# Editing an antibody Fv against TusB

The target is TusB from a Xanthomonadales bacterium, a subunit of a sulfurtransferase complex. The site considered here is a surface formed mainly by helices and loops, with aromatic, aliphatic and charged side chains close together.

Target sequence: MATLHQLLSSDPRAAADCAALLVAGDEVLLVDAGVEMLGATGSLETLRHLVSDHRVHALRADVVARGLAWHAEQHAVALLSDRDWVDRVRAHQRVISWR

Starting Fv: VH: QVQLVQSGSEVKKPGASVTVSCKASGYTFTIYGIHWVRQAPGQGLEWIGWIAVFNGETNYGQKFEDRVSMTRETSISTAYMELRSLRSDDTAVYYCLTTSFDDENAKTYWGQGTLVTVSS VL: DIQMTQSPSTLSASVGDRVTITCRASQTVDDFLAWYQQKPGKAPNILIYKASNLQNGVPARFSGGGSGTEFTLTISGLQPDDFATYYCQQSKQKPATFGQGTKVEIK

Predicted starting complex, target first:
Amino acid sequence: MATLHQLLSSDPRAAADCAALLVAGDEVLLVDAGVEMLGATGSLETLRHLVSDHRVHALRADVVARGLAWHAEQHAVALLSDRDWVDRVRAHQRVISWR
Amino acid sequence: QVQLVQSGSEVKKPGASVTVSCKASGYTFTIYGIHWVRQAPGQGLEWIGWIAVFNGETNYGQKFEDRVSMTRETSISTAYMELRSLRSDDTAVYYCLTTSFDDENAKTYWGQGTLVTVSS
Amino acid sequence: DIQMTQSPSTLSASVGDRVTITCRASQTVDDFLAWYQQKPGKAPNILIYKASNLQNGVPARFSGGGSGTEFTLTISGLQPDDFATYYCQQSKQKPATFGQGTKVEIK
């Protein structure tokens, strides 16, 4: 796993900028307000290929705080615990955050 | 490799309760929820409800809300569905299912089904 | 609740035929629509998720189409293994309702 991309907002421009830099082996993690991409007013369209490949995840604490567990299920987006998140950061060569 | 193994068939009288268990293996149990679905003999599929494994949050179909409880025990990777005040029209095969993460795409895995027969 | 209506309820077909099953929703479900295959005495298996995405391991002769309120499942070149009952299911909103099913029978 080369780069872990963290999306911190649901701004479509942040997602598009992230998508433009993705390479094979990269993962995306929705954190903080970024989990709102799962909701009724959000969109995962710019990341559809990674969603289909199950390389988009969301931080469980942030999803639960916003009542988005069902939405994550609809999108087939796995939820990571805080420990899982730390392990993913340690496992990647690089972490990039997008706002 | 993902398996959902359900408890065995049950015969119950009207007014009784039944609990069906669903033991998961081959994936991290807490990542996705568990759905429960039933199928009466010769009939179609009917969604009963869903449980978020990681915190126990539930959502039930309105038809079942007063009679169903869904729980889980994460230490043994097992989900439970209890249906109370059984009626003869609750006779059905009850399934658990999950959408589990894998390397390529989401997969939906179904348990083998548990026949619950309600008769006097 | 969102009602899902399949047509036809039963169809007779021969090996090699192209068959199409339609699923209609009582209100938009966007693309949150899945197709399942069920053989007698067995649990259903998913074929298609999110309207048109073929589940890994499912033969390419299966395809899904549509969005909003109208969806199709198409089997191109029906095989003996494909004689089964097919269900659509929406997951846009709870309860995640199923269509009533379409039985595909050998002619």
């Amino acid at each position: 796993m080369a780069t872990l991309h963290q999306l911190l907002s649901s701004d479509p421009r942040a997602a598009a900028d992230c998508a433009a830099l993705l390479v094979a082996g990269d993962e995306v993690l929705l954190v903080d307000a970024g989990v709102e991409m799962l909701g009724a007013t959000g969109s995962l369209e710019t990341l559809r290929h990674l969603v289909s490949d199950h390389r988009v995840h969301a931080l469980r604490a942030d999803v639960v705080a916003r009542g988005l567990a069902w939405h994550a299920e609809q999108h087939a987006v796995a939820l990571l615990s805080d420990r899982d998140w730390v392990d993913r950061v340690r496992a990647h060569q690089r972490v990039i955050s997008w706002r | 490799q993902v398996q959902l193994v359900q408890s065995g068939s049950e015969v119950k009288k009207p007014g009784a309760s039944v609990t069906v268990s669903c033991k998961a293996s081959g994936y991290t149990f807490t990542i996705y929820g568990i759905h429960w679905v039933r199928q009466a003999p010769g009939q179609g599929l009917e969604w009963i409800g869903w449980i978020a494994v990681f915190n126990g949050e539930t959502n039930y179909g309105q038809k079942f809300e007063d009679r169903v409880s869904m729980t889980r025990e994460t230490s043994i990777s097992t989900a439970y569905m209890e249906l109370r005040s059984l009626r003869s029209d609750d006779t059905a095969v009850y399934y658990c299912l999950t959408t589990s993460f894998d390397d390529e795409n989401a997969k939906t895995y179904w348990g083998q089904g548990t026949l619950v027969t309600v008769s006097s | 609740d969102i009602q899902m209506t399949q047509s036809p309820s039963t169809l007779s077909a021969s090996v090699g035929d192209r068959v199409t099953i339609t699923c209609r929703a009582s209100q938009t479900v966007d693309d949150f629509l899945a197709w399942y295959q069920q053989k007698p005495g067995k649990a259903p298996n998913i074929l298609i998720y999110k309207a048109s995405n073929l589940q890994n391991g499912v033969p390419a002769r299966f395809s899904g189409g549509g969005s909003g309120t109208e969806f199709t499942l198409t089997i191109s070149g029906l095989q003996p293994d494909d004689f089964a009952t097919y269900y659509c299911q929406q997951s846009k909103q709870k309860p995640a309702t199923f269509g009533q099913g379409t039985k595909v029978e050998i002619k």

All structures and outcomes described here are computed, and none has been measured. Numbering is sequential along each chain and follows no antibody scheme. Binder residues carry the prefix VH or VL, and unprefixed residues belong to TusB.

In the starting model, VH H35, VH W47, VH W50 and VL K94 gather around target W70, and VH H35 also hydrogen-bonds to E73. VH F54 lies against R60, V64 and A69, while VL F32 covers Q74 and H75. Each mutant is built on and compared with the reference, the best design so far, which is initially the starting Fv.

## 1. VH I31T

From what the model says, VH I31T likely diminishes binding. The CDR-H1 isoleucine only grazes L79, yet the threonine mutant cannot be placed reliably on TusB. So light a contact does not readily explain the result, and the isoleucine stays.

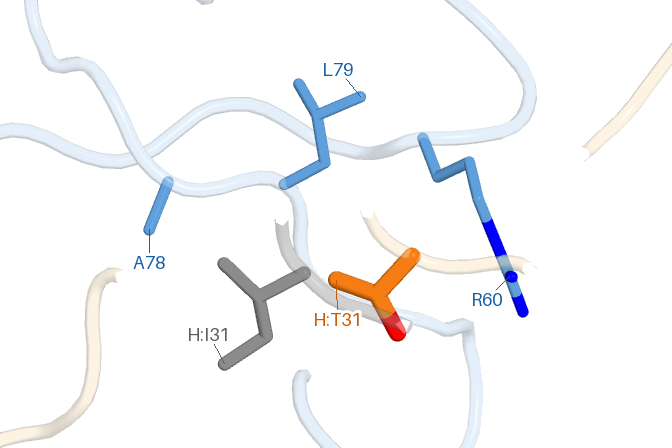
VH I31T near target R60, A78 and L79, with the old side chain in gray, the new one in orange and target residues in blue. Only one of the repeated predictions is pictured each time, with dashes for its possible hydrogen bonds; a bond that most other predictions lack is treated as absent in the text.

## 2. VH S100D

In silico, VH S100D should lower affinity for the target. This CDR-H3 serine has no stable contact with TusB, and the mutant's pose is uncertain. An added charge may disturb the loop, but the contacts offer no explanation. The edit is dropped.

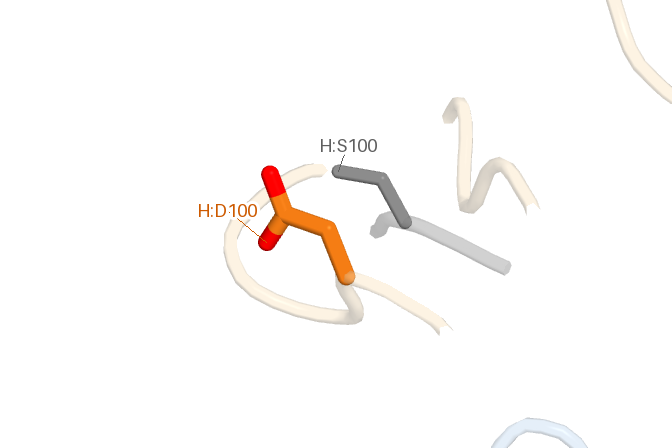
VH S100D, with no target residue near enough to draw.

## 3. VH Y32A

The VH Y32A mutant's predicted grip on the target is looser than before. The CDR-H1 tyrosine brushes A78, and with alanine the model finds no convincing arrangement of the complex. The ring may support the interface more than that slight contact suggests, and it is retained.

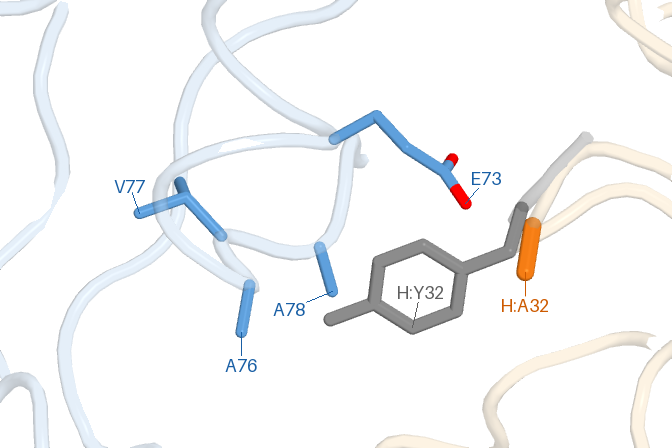
VH Y32A laid onto the reference pose, beside target E73, A76, V77 and A78.

## 4. VH W50M/F101T

According to the model, VH W50M/F101T likely weakens binding. VH W50 in CDR-H2 rests against A69 and W70, whereas VH F101 in CDR-H3 just reaches A78. The mutant has no dependable pose. Losing a broad aromatic face beside W70 is a plausible cause, but the two effects cannot be separated, and neither edit is kept.

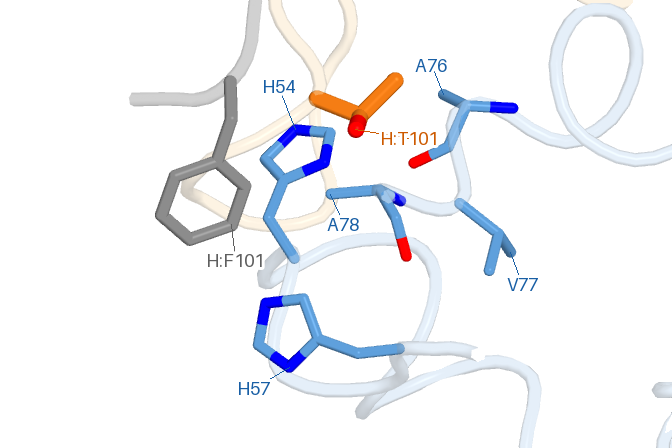
VH F101T laid onto the reference pose, near target H54, H57, A76, V77 and A78.

## 5. VL K94M

By computation, VL K94M should reduce affinity for TusB. The CDR-L3 lysine lies along W70, while the methionine's contacts cannot be assigned with confidence. Since methionine is similarly long but neutral, the charged tip may matter as well as the hydrocarbon stem. The reference is unchanged.

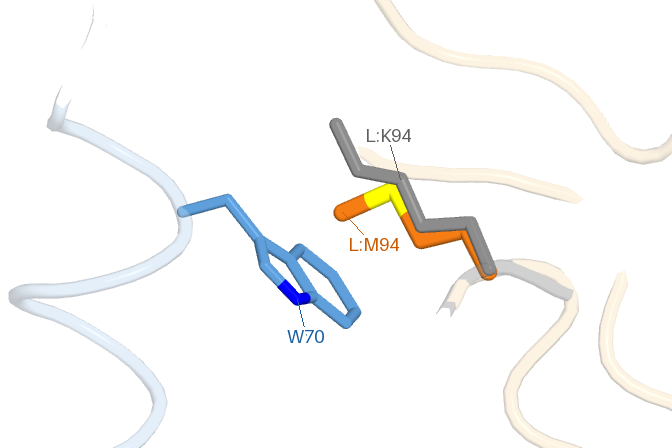
VL K94M laid onto the reference pose, next to target W70.

## 6. VH F101I/VL A96W

The VH F101I/VL A96W mutant is expected to hold the target more loosely. In the reference, VH F101 skims A78 and VL A96, in CDR-L3, skims W70; the mutant's placement is unresolved. A tryptophan could crowd the already enclosed W70, although this pair isolates neither edit. The mutant is set aside.

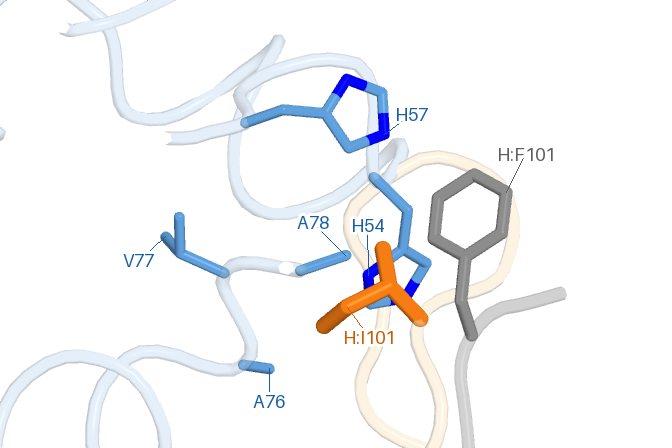
VH F101I laid onto the reference pose, among target H54, H57, A76, V77 and A78.

## 7. VH T30N/VL F32L

The model indicates that VH T30N/VL F32L likely enhances binding. In CDR-H1, asparagine touches R60 as lightly as threonine does. In CDR-L1, leucine keeps the packing against H75 but gives up that against Q74.

The gains appear at VH Y32, which now sits against A72 and E73 and hydrogen-bonds to the V77 backbone. This suggests a small reseating of the Fv, for which neither edit can take sole credit. Both enter the reference.

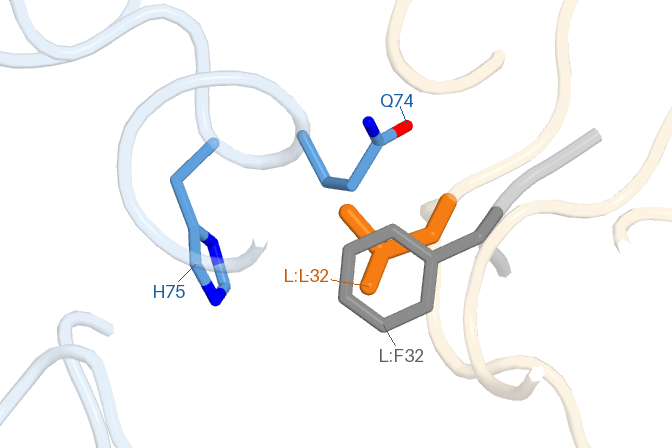
VL F32L beside target Q74 and H75.

## 8. VH G33N/D103E

In silico, VH G33N/D103E should lower affinity sharply. VH G33 in CDR-H1 lies just within reach of E73, and VH D103 in CDR-H3 forms a salt bridge with R88. No trustworthy pose emerges for the mutant. Asparagine may not fit where glycine does, or the longer glutamate may misalign the salt bridge despite keeping its charge. Both edits are discarded.

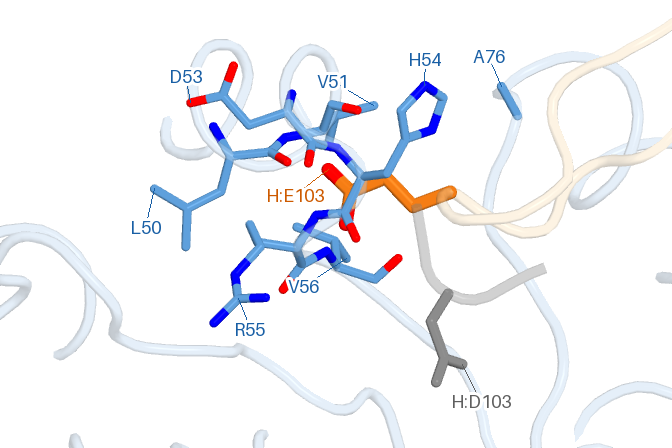
VH D103E laid onto the reference pose, near target V51, D53, H54, R55 and A76.

## 9. VH E57Q/VL S91Q

The modelled grip of VH E57Q/VL S91Q is far looser than that of the reference. VH E57 in CDR-H2 makes only glancing contact with G67, whereas VL S91 in CDR-L3 nestles against Q74 and hydrogen-bonds to it. The mutant cannot be positioned with confidence. Glutamine may be too long to replace that serine, though the lost VH charge could also contribute. Neither edit is carried forward.

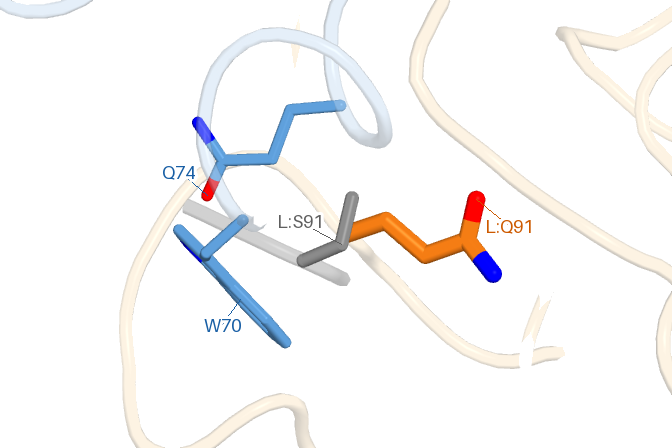
VL S91Q with target W70 and Q74.

## 10. VH N105G

From what the model says, VH N105G likely strengthens binding. The CDR-H3 asparagine has no persistent target contact, and glycine only brushes H54, so the contacts explain little. Glycine may allow a backbone shape that suits the site better. The mutant becomes the reference.

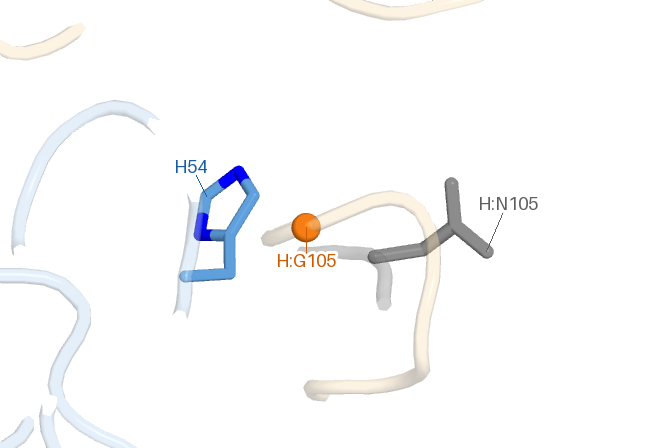
VH N105G near target H54.

## 11. VL S91T

By prediction, VL S91T should decrease affinity for the target. Threonine preserves both the hydrogen bond and the packing with Q74, but VH Y32 loses its contact with A72. The extra methyl group may shift the Fv slightly, which, together with the glutamine mutant, suggests limited room here. Serine remains.

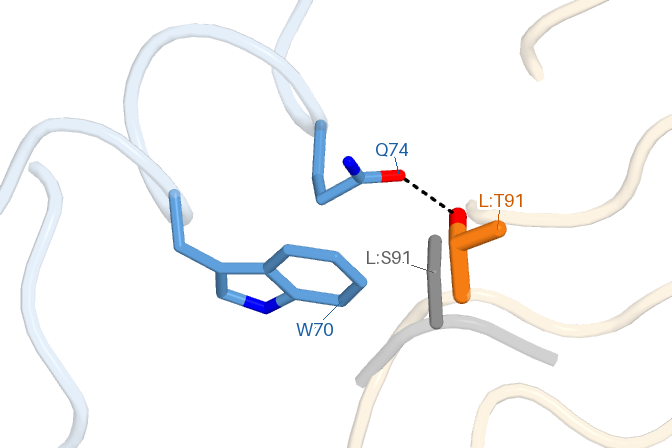
VL S91T beside target W70 and Q74.

## 12. VH A52E

The VH A52E mutant's computed grip on the target is tighter than before. The CDR-H2 alanine has no lasting contact, whereas glutamate reaches A69, presumably through its methylene groups. Elsewhere, VH F101 settles against A78 and VL L32 against Q74, while VH F54 leaves A69. The benefit seems to come from packing, since no new salt bridge appears. The edit joins the reference.

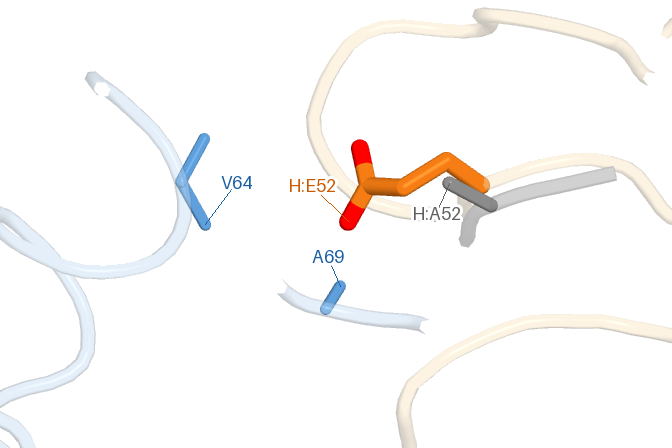
VH A52E with target V64 and A69.

## 13. VH E104D

The model suggests that VH E104D likely has no appreciable effect on binding. Either acid at this CDR-H3 position only grazes H54, so shortening the side chain while keeping its charge appears to matter little. The reference keeps glutamate.

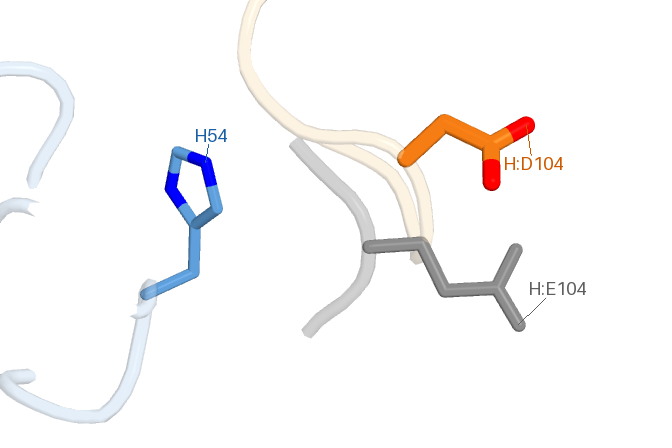
VH E104D next to target H54.

## 14. VH F101I

In silico, VH F101I should raise affinity for the target. Isoleucine retains the phenylalanine's packing against E73, A76 and A78 and extends it to V77. VH Y32 gains a hydrogen bond to the L79 backbone and VH F54 returns to A69, although VH H35 no longer packs against E73. The compact, branched side chain may follow this target loop more closely than a flat ring can.

The edit is adopted. Its different outcome in mutant 6 may reflect the accompanying VL A96W, but the reference has also changed since then.

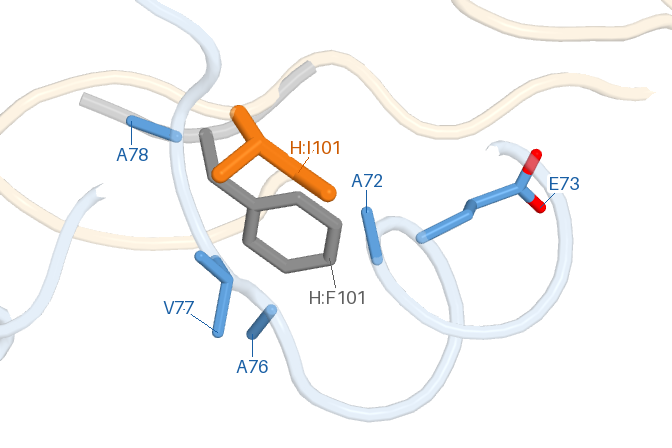
VH F101I among target A72, E73, A76, V77 and A78.

## 15. VH F54E

The VH F54E mutant is predicted to grip TusB more loosely than before. The CDR-H2 phenylalanine spans R60, V64, A69 and L79, of which glutamate keeps only V64. VH H35 regains its packing against E73, while VL L32 loses Q74. Despite the nearby R60, no salt bridge appears, so this patch seems to prefer a broad nonpolar surface to a complementary charge. Phenylalanine stays.

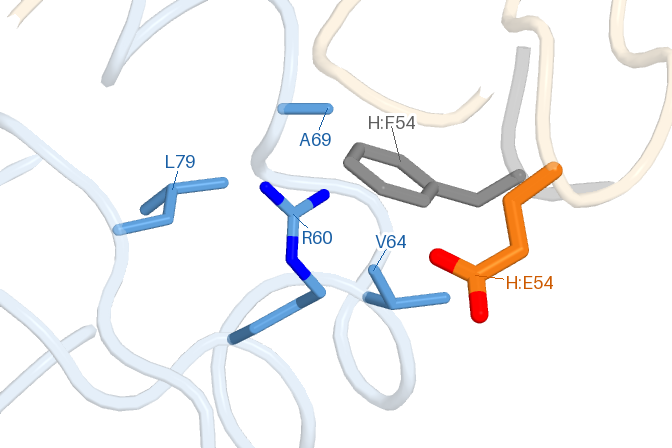
VH F54E with target R60, V64, A69 and L79.

## The resulting design and the target's preferences

The best design is mutant 14, which carries VH T30N/A52E/F101I/N105G and VL F32L. It is predicted to bind far better than the starting Fv, and its interface is modelled with confidence.

Final Fv: VH: QVQLVQSGSEVKKPGASVTVSCKASGYTFNIYGIHWVRQAPGQGLEWIGWIEVFNGETNYGQKFEDRVSMTRETSISTAYMELRSLRSDDTAVYYCLTTSIDDEGAKTYWGQGTLVTVSS VL: DIQMTQSPSTLSASVGDRVTITCRASQTVDDLLAWYQQKPGKAPNILIYKASNLQNGVPARFSGGGSGTEFTLTISGLQPDDFATYYCQQSKQKPATFGQGTKVEIK

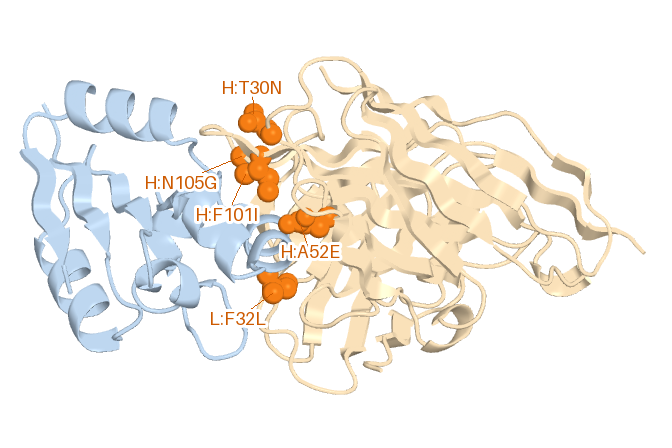
The final complex, with TusB in pale blue, the Fv in pale orange and the side chains that differ from the start as orange spheres.

The predictions favor a binder that encloses W70 with VH H35, VH W47, VH W50, VL K94 and a small VL A96, while VH H35 and VH W50 hydrogen-bond to E73. The stretch from A72 to L79 is best served by tyrosine at VH 32, which bonds to the target backbone, and by branched, aliphatic isoleucine at VH 101. The patch around V64 and A69 suits an aromatic ring at VH 54 and the reach of glutamate at VH 52. A small serine at VL 91 meets Q74, aspartate at VH 103 pairs with R88, and glycine is preferred at VH 105. Leucine at VL 32, against Q74 and H75, is supported only in combination with VH N30.

The same predictions argue against removing the rings at VH 32 or VH 54, enlarging VL 91, replacing VL K94 with methionine, or introducing threonine at VH 31 or aspartate at VH 100. VH G33N, VH W50M, VH E57Q, VH F101T, VH D103E and VL A96W also warrant caution, although each is seen only as part of a pair.